User: The target is a bacterial death domain-containing protein.

Target sequence: MPAVVVANEWVETARLFGDPENVITDALRNYSIEQCQQRINQAVAQITGYKQQYHCDYKHFHRAIQIDESFLTQIEAQNPLWEEDTMEWEYWLEEQQVWLNRLGDILRR

Starting nanobody, numbered sequentially: QVQLVETGGGLVQPGGSLRLSCTASGFTISDYIMTWYRQAPGKQRELVAVISPDSSFINYTDSVRGRFTISRDNTKNMVYLQMNSLKPEDTAVYYCNVAEKSSWGQGTQVTVSS

Advisor: All structures here are computer models, and the effects on binding are predicted from them rather than measured.

User: In the first round, does Phe57→Leu in the binder hurt or help binding?

Advisor: It is predicted to hurt. Phe57, in CDR2, rests against the target's Leu100, and with leucine the model finds no reliable way to dock the binder. The broad aromatic ring may be needed to cover that hydrophobic spot. The starting design stays.

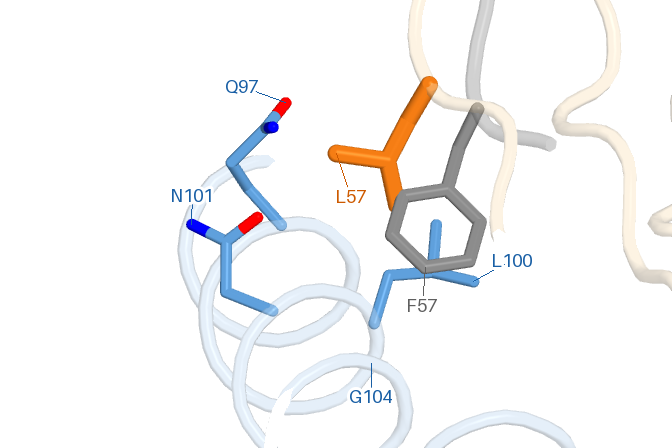
Phe57→Leu near the target's Gln97, Leu100, Asn101 and Gly104, with the old side chain gray, the new one orange and target residues blue. In every panel, a dashed line is a polar contact in that particular model; the text counts only contacts that most of the models share.

User: Is the Glu100→His variant going to bind worse?

Advisor: No, about equally, by the prediction. The binder's Glu100, in CDR3, lies against the target's Asn41, while histidine only grazes it. That contact seems to add little, and the change is not kept.

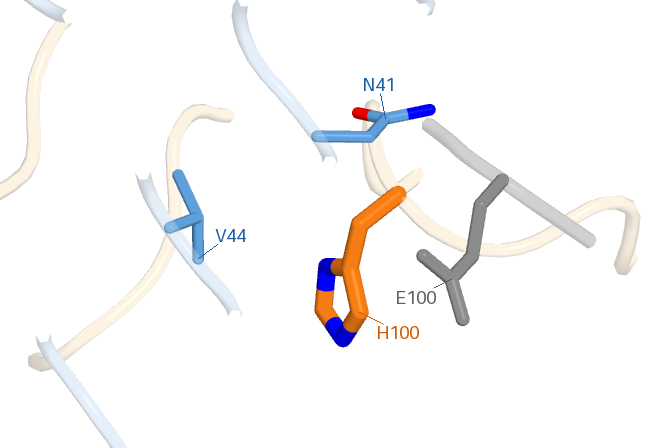
Glu100→His with the target's Asn41 and Val44.

User: What happens when the binder carries Met34→Val?

Advisor: Binding probably stays level. Neither residue at this CDR1 position makes lasting contact with the target, so there is no obvious gain or loss. Met34 remains.

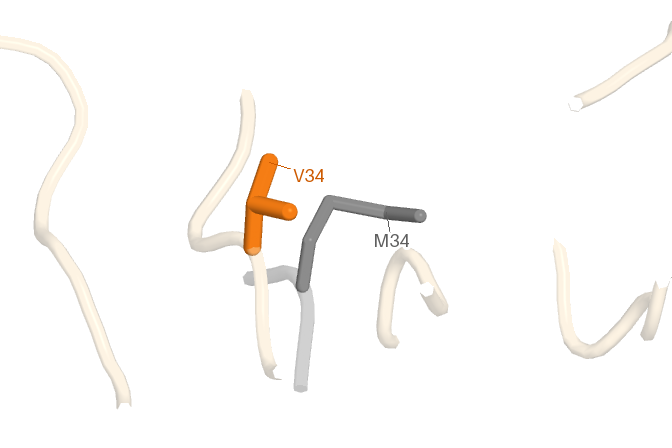
Met34→Val, with no target residue close enough to be drawn.

User: What's Glu100→Met likely to do?

Advisor: Likely nothing. Methionine gives up glutamate's contact with the target's Asn41, while the binder's neighbouring Ala99 now nestles against that residue. The negative charge appears dispensable, and the starting design is still the best so far.

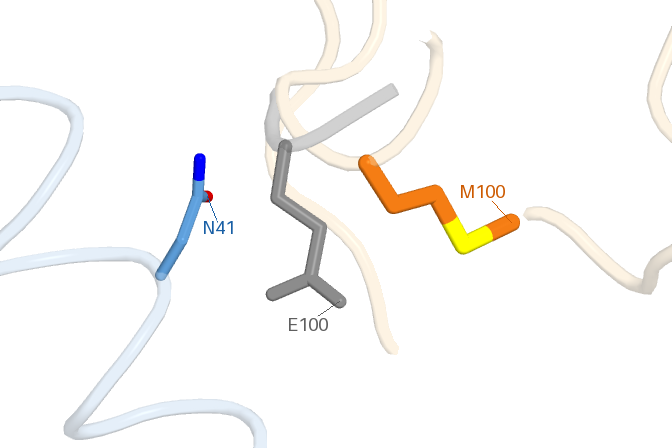
Glu100→Met beside the target's Asn41.

User: What is the expected outcome of Ala99→Asn, relative to the best design so far?

Advisor: Likely improved. Ala99, in CDR3, hydrogen-bonds to the target's Asn41 through the backbone. Asparagine both hydrogen-bonds to Asn41 and presses against it, which suggests that a longer side chain can use space that alanine leaves empty. Asn99 is carried forward.

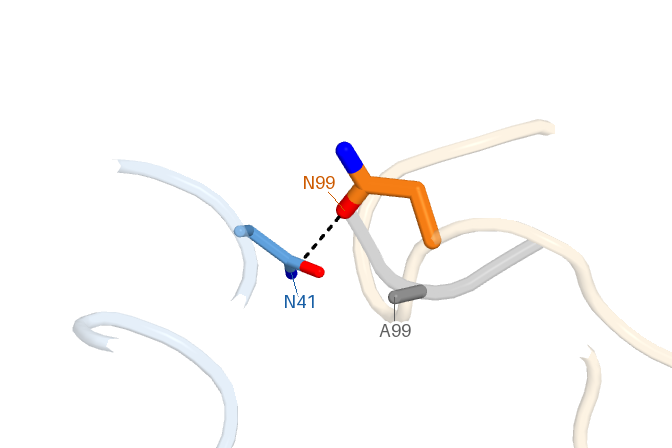
Ala99→Asn beside the target's Asn41.

User: Does the Asp31→Gln variant outperform that design?

Advisor: No, it is predicted to underperform. Asp31, in CDR1, forms a salt bridge with the target's Lys51. Glutamine still touches the lysine but has no charge to pair with it, a likely reason for the drop. The binder's Leu47 also loses contact with the target's Ile33. Asp31 stays.

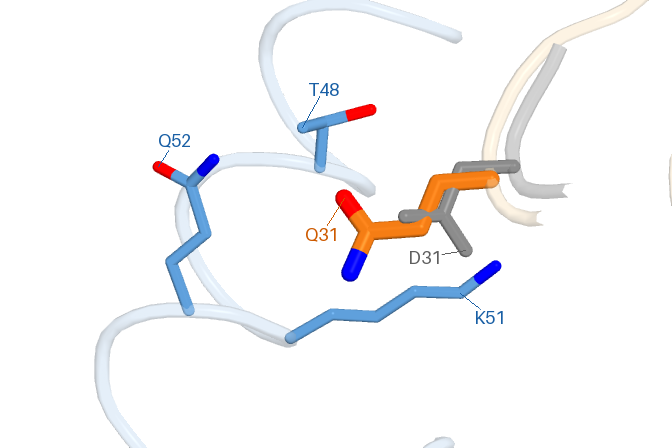
Asp31→Gln with the target's Thr48, Lys51 and Gln52.

User: Does Asn99→Leu hurt or help?

Advisor: It helps, in the model. Leucine trades the hydrogen bond and contact with the target's Asn41 for packing against Gln37 and Ile40, and the binder's Glu100 takes up contact with Asn41. Covering the nonpolar Ile40 may be worth more than the hydrogen bond. The gain comes even though the binder's Tyr32 and Ile33 both leave the target's Val44, and Ile33 also leaves Gln96. Leu99 is adopted.

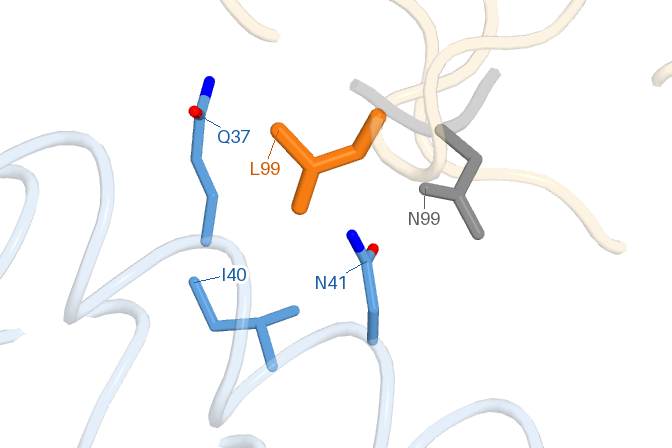
Asn99→Leu with the target's Gln37, Ile40 and Asn41.

User: Is the Asn59→Thr variant going to bind worse?

Advisor: No, it is expected to bind better. Both residues at this CDR2 position sit against the target's Gly104, so the contacts don't explain the gain. Glycine leaves the helix surface exposed, and a compact, branched threonine may simply fit it more snugly. The best design so far now carries Thr59 and Leu99.

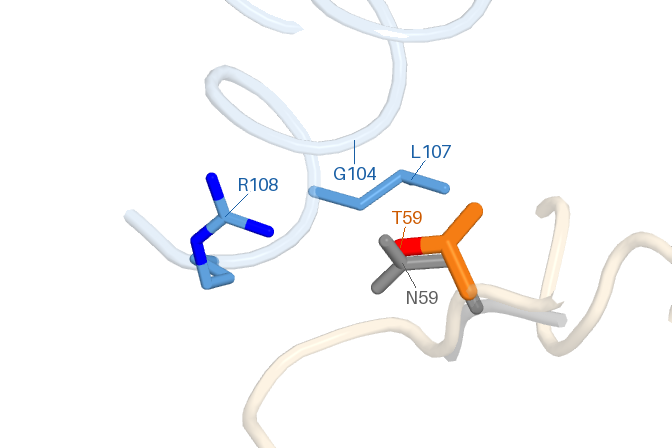
Asn59→Thr with the target's Gly104, Leu107 and Arg108.

User: What happens when this design carries Phe57→Leu?

Advisor: Binding probably deteriorates. Phenylalanine here spans the target's Leu100 and Asn101. Leucine keeps Leu100 but exchanges Asn101 for Gln97, and the binder's Ile33 regains the target's Val44. Leucine has now fallen short in two backgrounds, suggesting that hydrophobicity alone does not replace the ring. Phe57 stays.

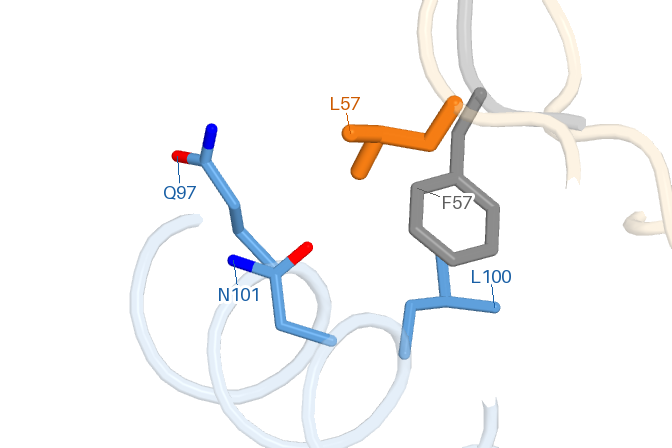
Phe57→Leu with the target's Gln97, Leu100 and Asn101.

User: What's Glu100→His likely to do in this background?

Advisor: Likely nothing. This time histidine lies against the target's Asn41 just as glutamate does. That neutral amide seems indifferent to which of them is its neighbour, and the change is dropped.

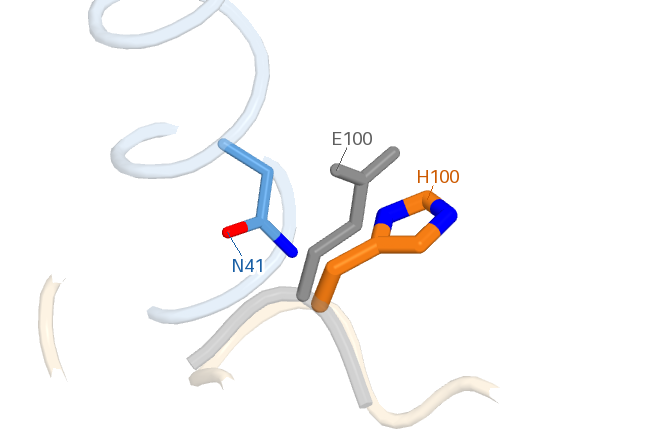
Glu100→His beside the target's Asn41.

User: How is Glu100→Tyr expected to compare with the best design so far?

Advisor: Likely comparable. Tyrosine also rests on the target's Asn41, and the binder's Leu99 gains a backbone hydrogen bond to Gln37, with no clear benefit. Acidic, nonpolar and aromatic side chains all fare similarly at this position. Glu100 remains.

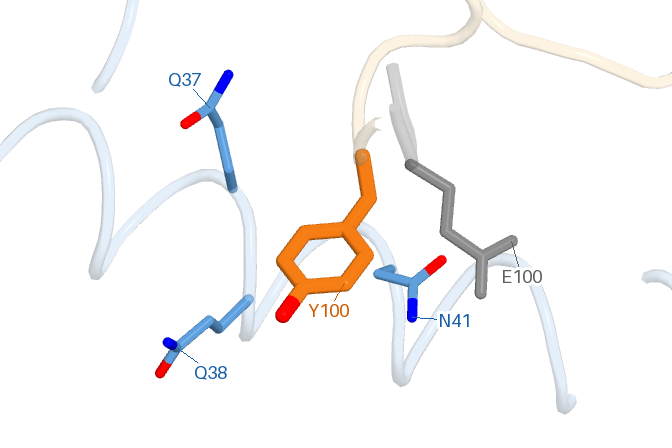
Glu100→Tyr with the target's Gln37, Gln38 and Asn41.

User: Does the Phe57→Ala variant outperform the best design so far?

Advisor: No, it is predicted to underperform by a wide margin. Where the ring covers the target's Leu100 and Asn101, alanine only brushes Gln97 and Leu100. The binder's Ile33 picks up the target's Val44 and Gln96, but that apparently cannot repay the lost surface. The change is discarded.

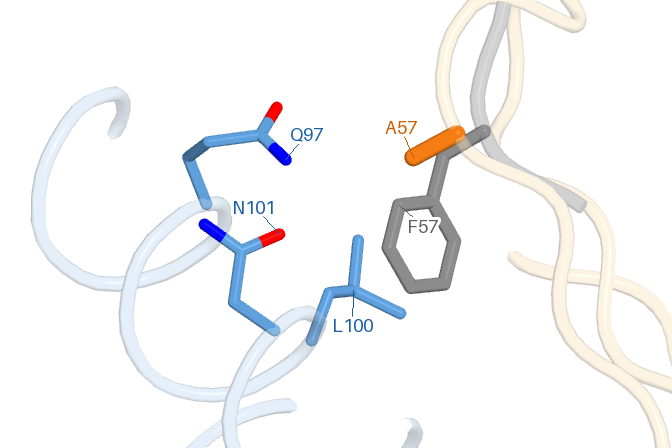
Phe57→Ala with the target's Gln97, Leu100 and Asn101.

User: Does Phe57→Gly hurt or help?

Advisor: It hurts badly, according to the prediction. Without a side chain, the position has no stable hold on the target's Leu100, Asn101 or anything else, although the binder's Ile33 gains the target's Ile40 and Val44. Glycine may also loosen the loop, but alanine's similar result points to the missing bulk. Phe57 is retained.

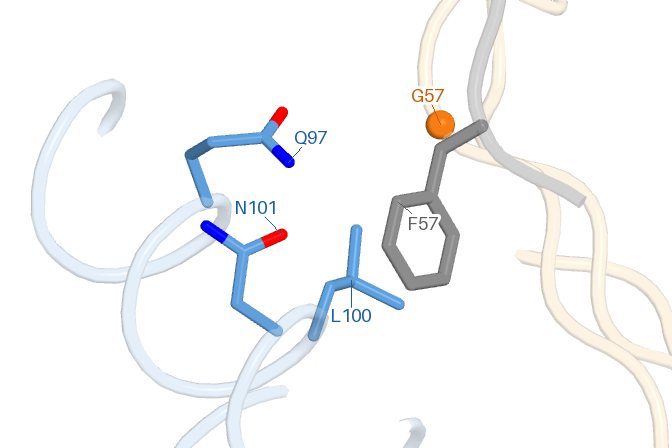
Phe57→Gly with the target's Gln97, Leu100 and Asn101.

User: Is the Leu99→Tyr variant going to bind worse?

Advisor: No, the model has it binding better. Tyrosine keeps leucine's contacts with the target's Gln37 and Ile40 and extends to Asn41 and Val44. Its flat ring plausibly suits this mix of amides and hydrocarbon along the helix. The binder's Glu100 no longer packs against Asn41, but CDR1 gains contacts: Asp31 with the target's Lys51, Tyr32 with Val44, and Ile33 with Gln96. Tyr99 joins Thr59 in the best design so far.

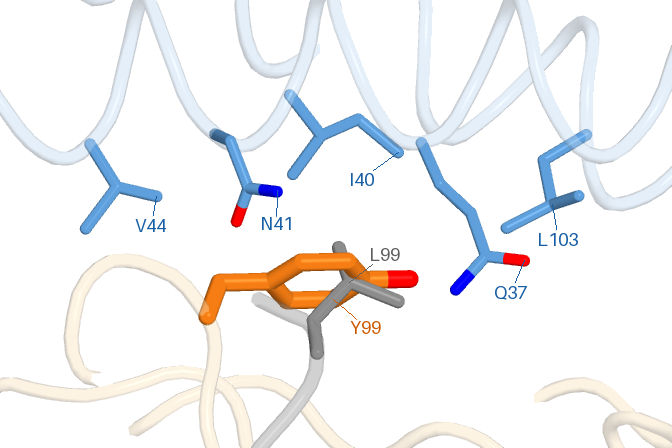
Leu99→Tyr with the target's Gln37, Ile40, Asn41, Val44 and Leu103.

User: What happens when the binder carries Ile33→Ser?

Advisor: Binding probably deteriorates sharply. The binder's Ile33, in CDR1, sits against the target's Gln96 and Leu100, and with serine no dependable bound arrangement emerges. A small polar group is presumably a poor cover for Leu100, which the binder's Phe57 also touches. Ile33 stays.

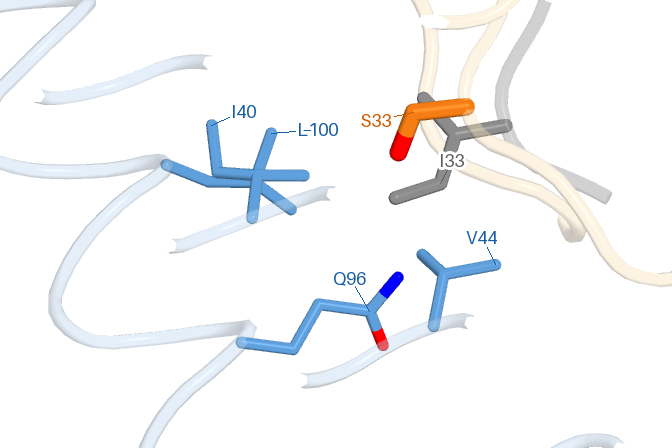
Ile33→Ser with the target's Ile40, Val44, Gln96 and Leu100.

User: What's Tyr32→His likely to do?

Advisor: Likely nothing. Tyr32, in CDR1, leans on the target's Val44, whereas histidine makes no consistent contact. The loss may be cheap because the binder's Tyr99 also covers Val44. Tyr32 is left in place.

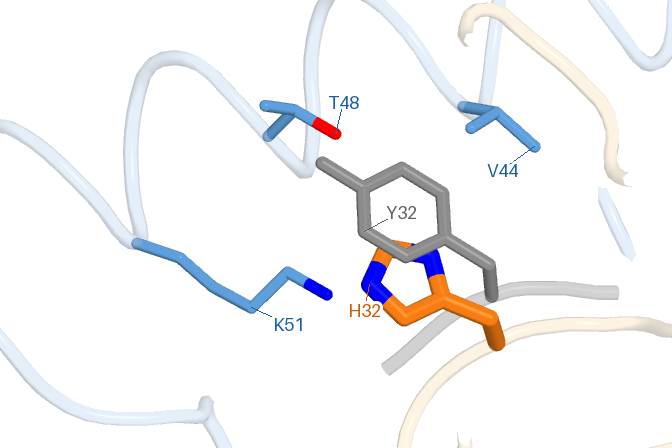
Tyr32→His with the target's Val44, Thr48 and Lys51.

User: What is the expected outcome of Tyr99→Thr, relative to the best design so far?

Advisor: Likely much impaired. Threonine loses the target's Gln37 and only skims Ile40, Asn41 and Val44. The binder's Tyr32 also parts from the target's Val44, and its Leu47 from Leu103. Threonine keeps a hydroxyl but is short, so tyrosine's advantage probably lies in its reach and surface. Tyr99 stays.

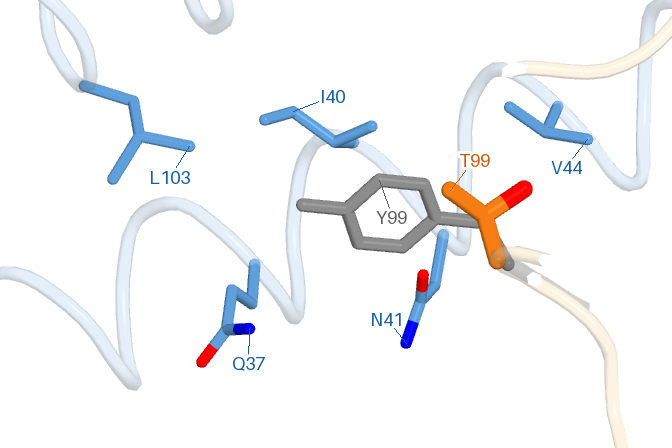
Tyr99→Thr with the target's Gln37, Ile40, Asn41, Val44 and Leu103.

User: Which design is best overall?

Advisor: The one carrying Asn59→Thr + Ala99→Tyr relative to the start. It is predicted to bind far better than the starting nanobody, and its interface is modelled with confidence.

Final sequence: QVQLVETGGGLVQPGGSLRLSCTASGFTISDYIMTWYRQAPGKQRELVAVISPDSSFITYTDSVRGRFTISRDNTKNMVYLQMNSLKPEDTAVYYCNVYEKSSWGQGTQVTVSS

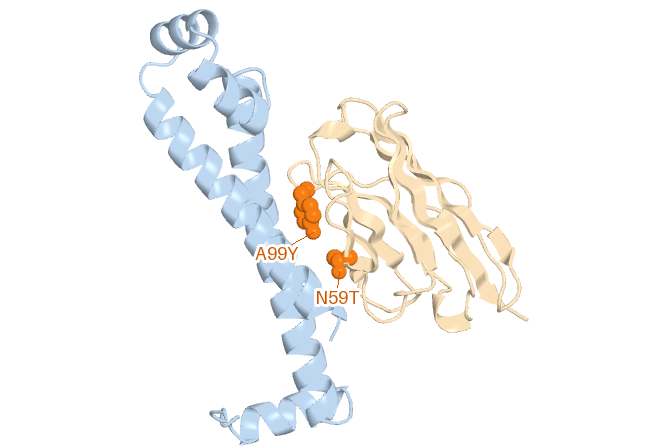
The whole final complex, with the target pale blue, the binder pale orange and the side chains that differ from the start as orange spheres.

User: What does this target want from a binder?

Advisor: The predictions favor large side chains covering two helical patches. On the target's Gln37, Ile40, Asn41 and Val44, binder position 99 improves from alanine through asparagine and leucine to tyrosine. Around the target's Leu100, they favor an aromatic ring at binder position 57 and a substantial hydrophobic residue, such as isoleucine, at 33. They also favor an acidic residue at 31 to pair with the target's Lys51, and threonine over asparagine at 59, against Gly104.

The framework makes modelled contacts too, though their value is untested. The binder's Tyr37 and Thr61 hydrogen-bond to the target's Gln37 and Arg29 respectively, its Leu47 lies on Leu103 and Leu107, and its Asp62 and Arg65 meet the end of that helix around Arg108.

Binder positions 32, 34 and 100 tolerate the changes tried, without predicted gain. What the predictions argue against is removing the charge at 31 and, above all, putting small side chains at 33, 57 or 99.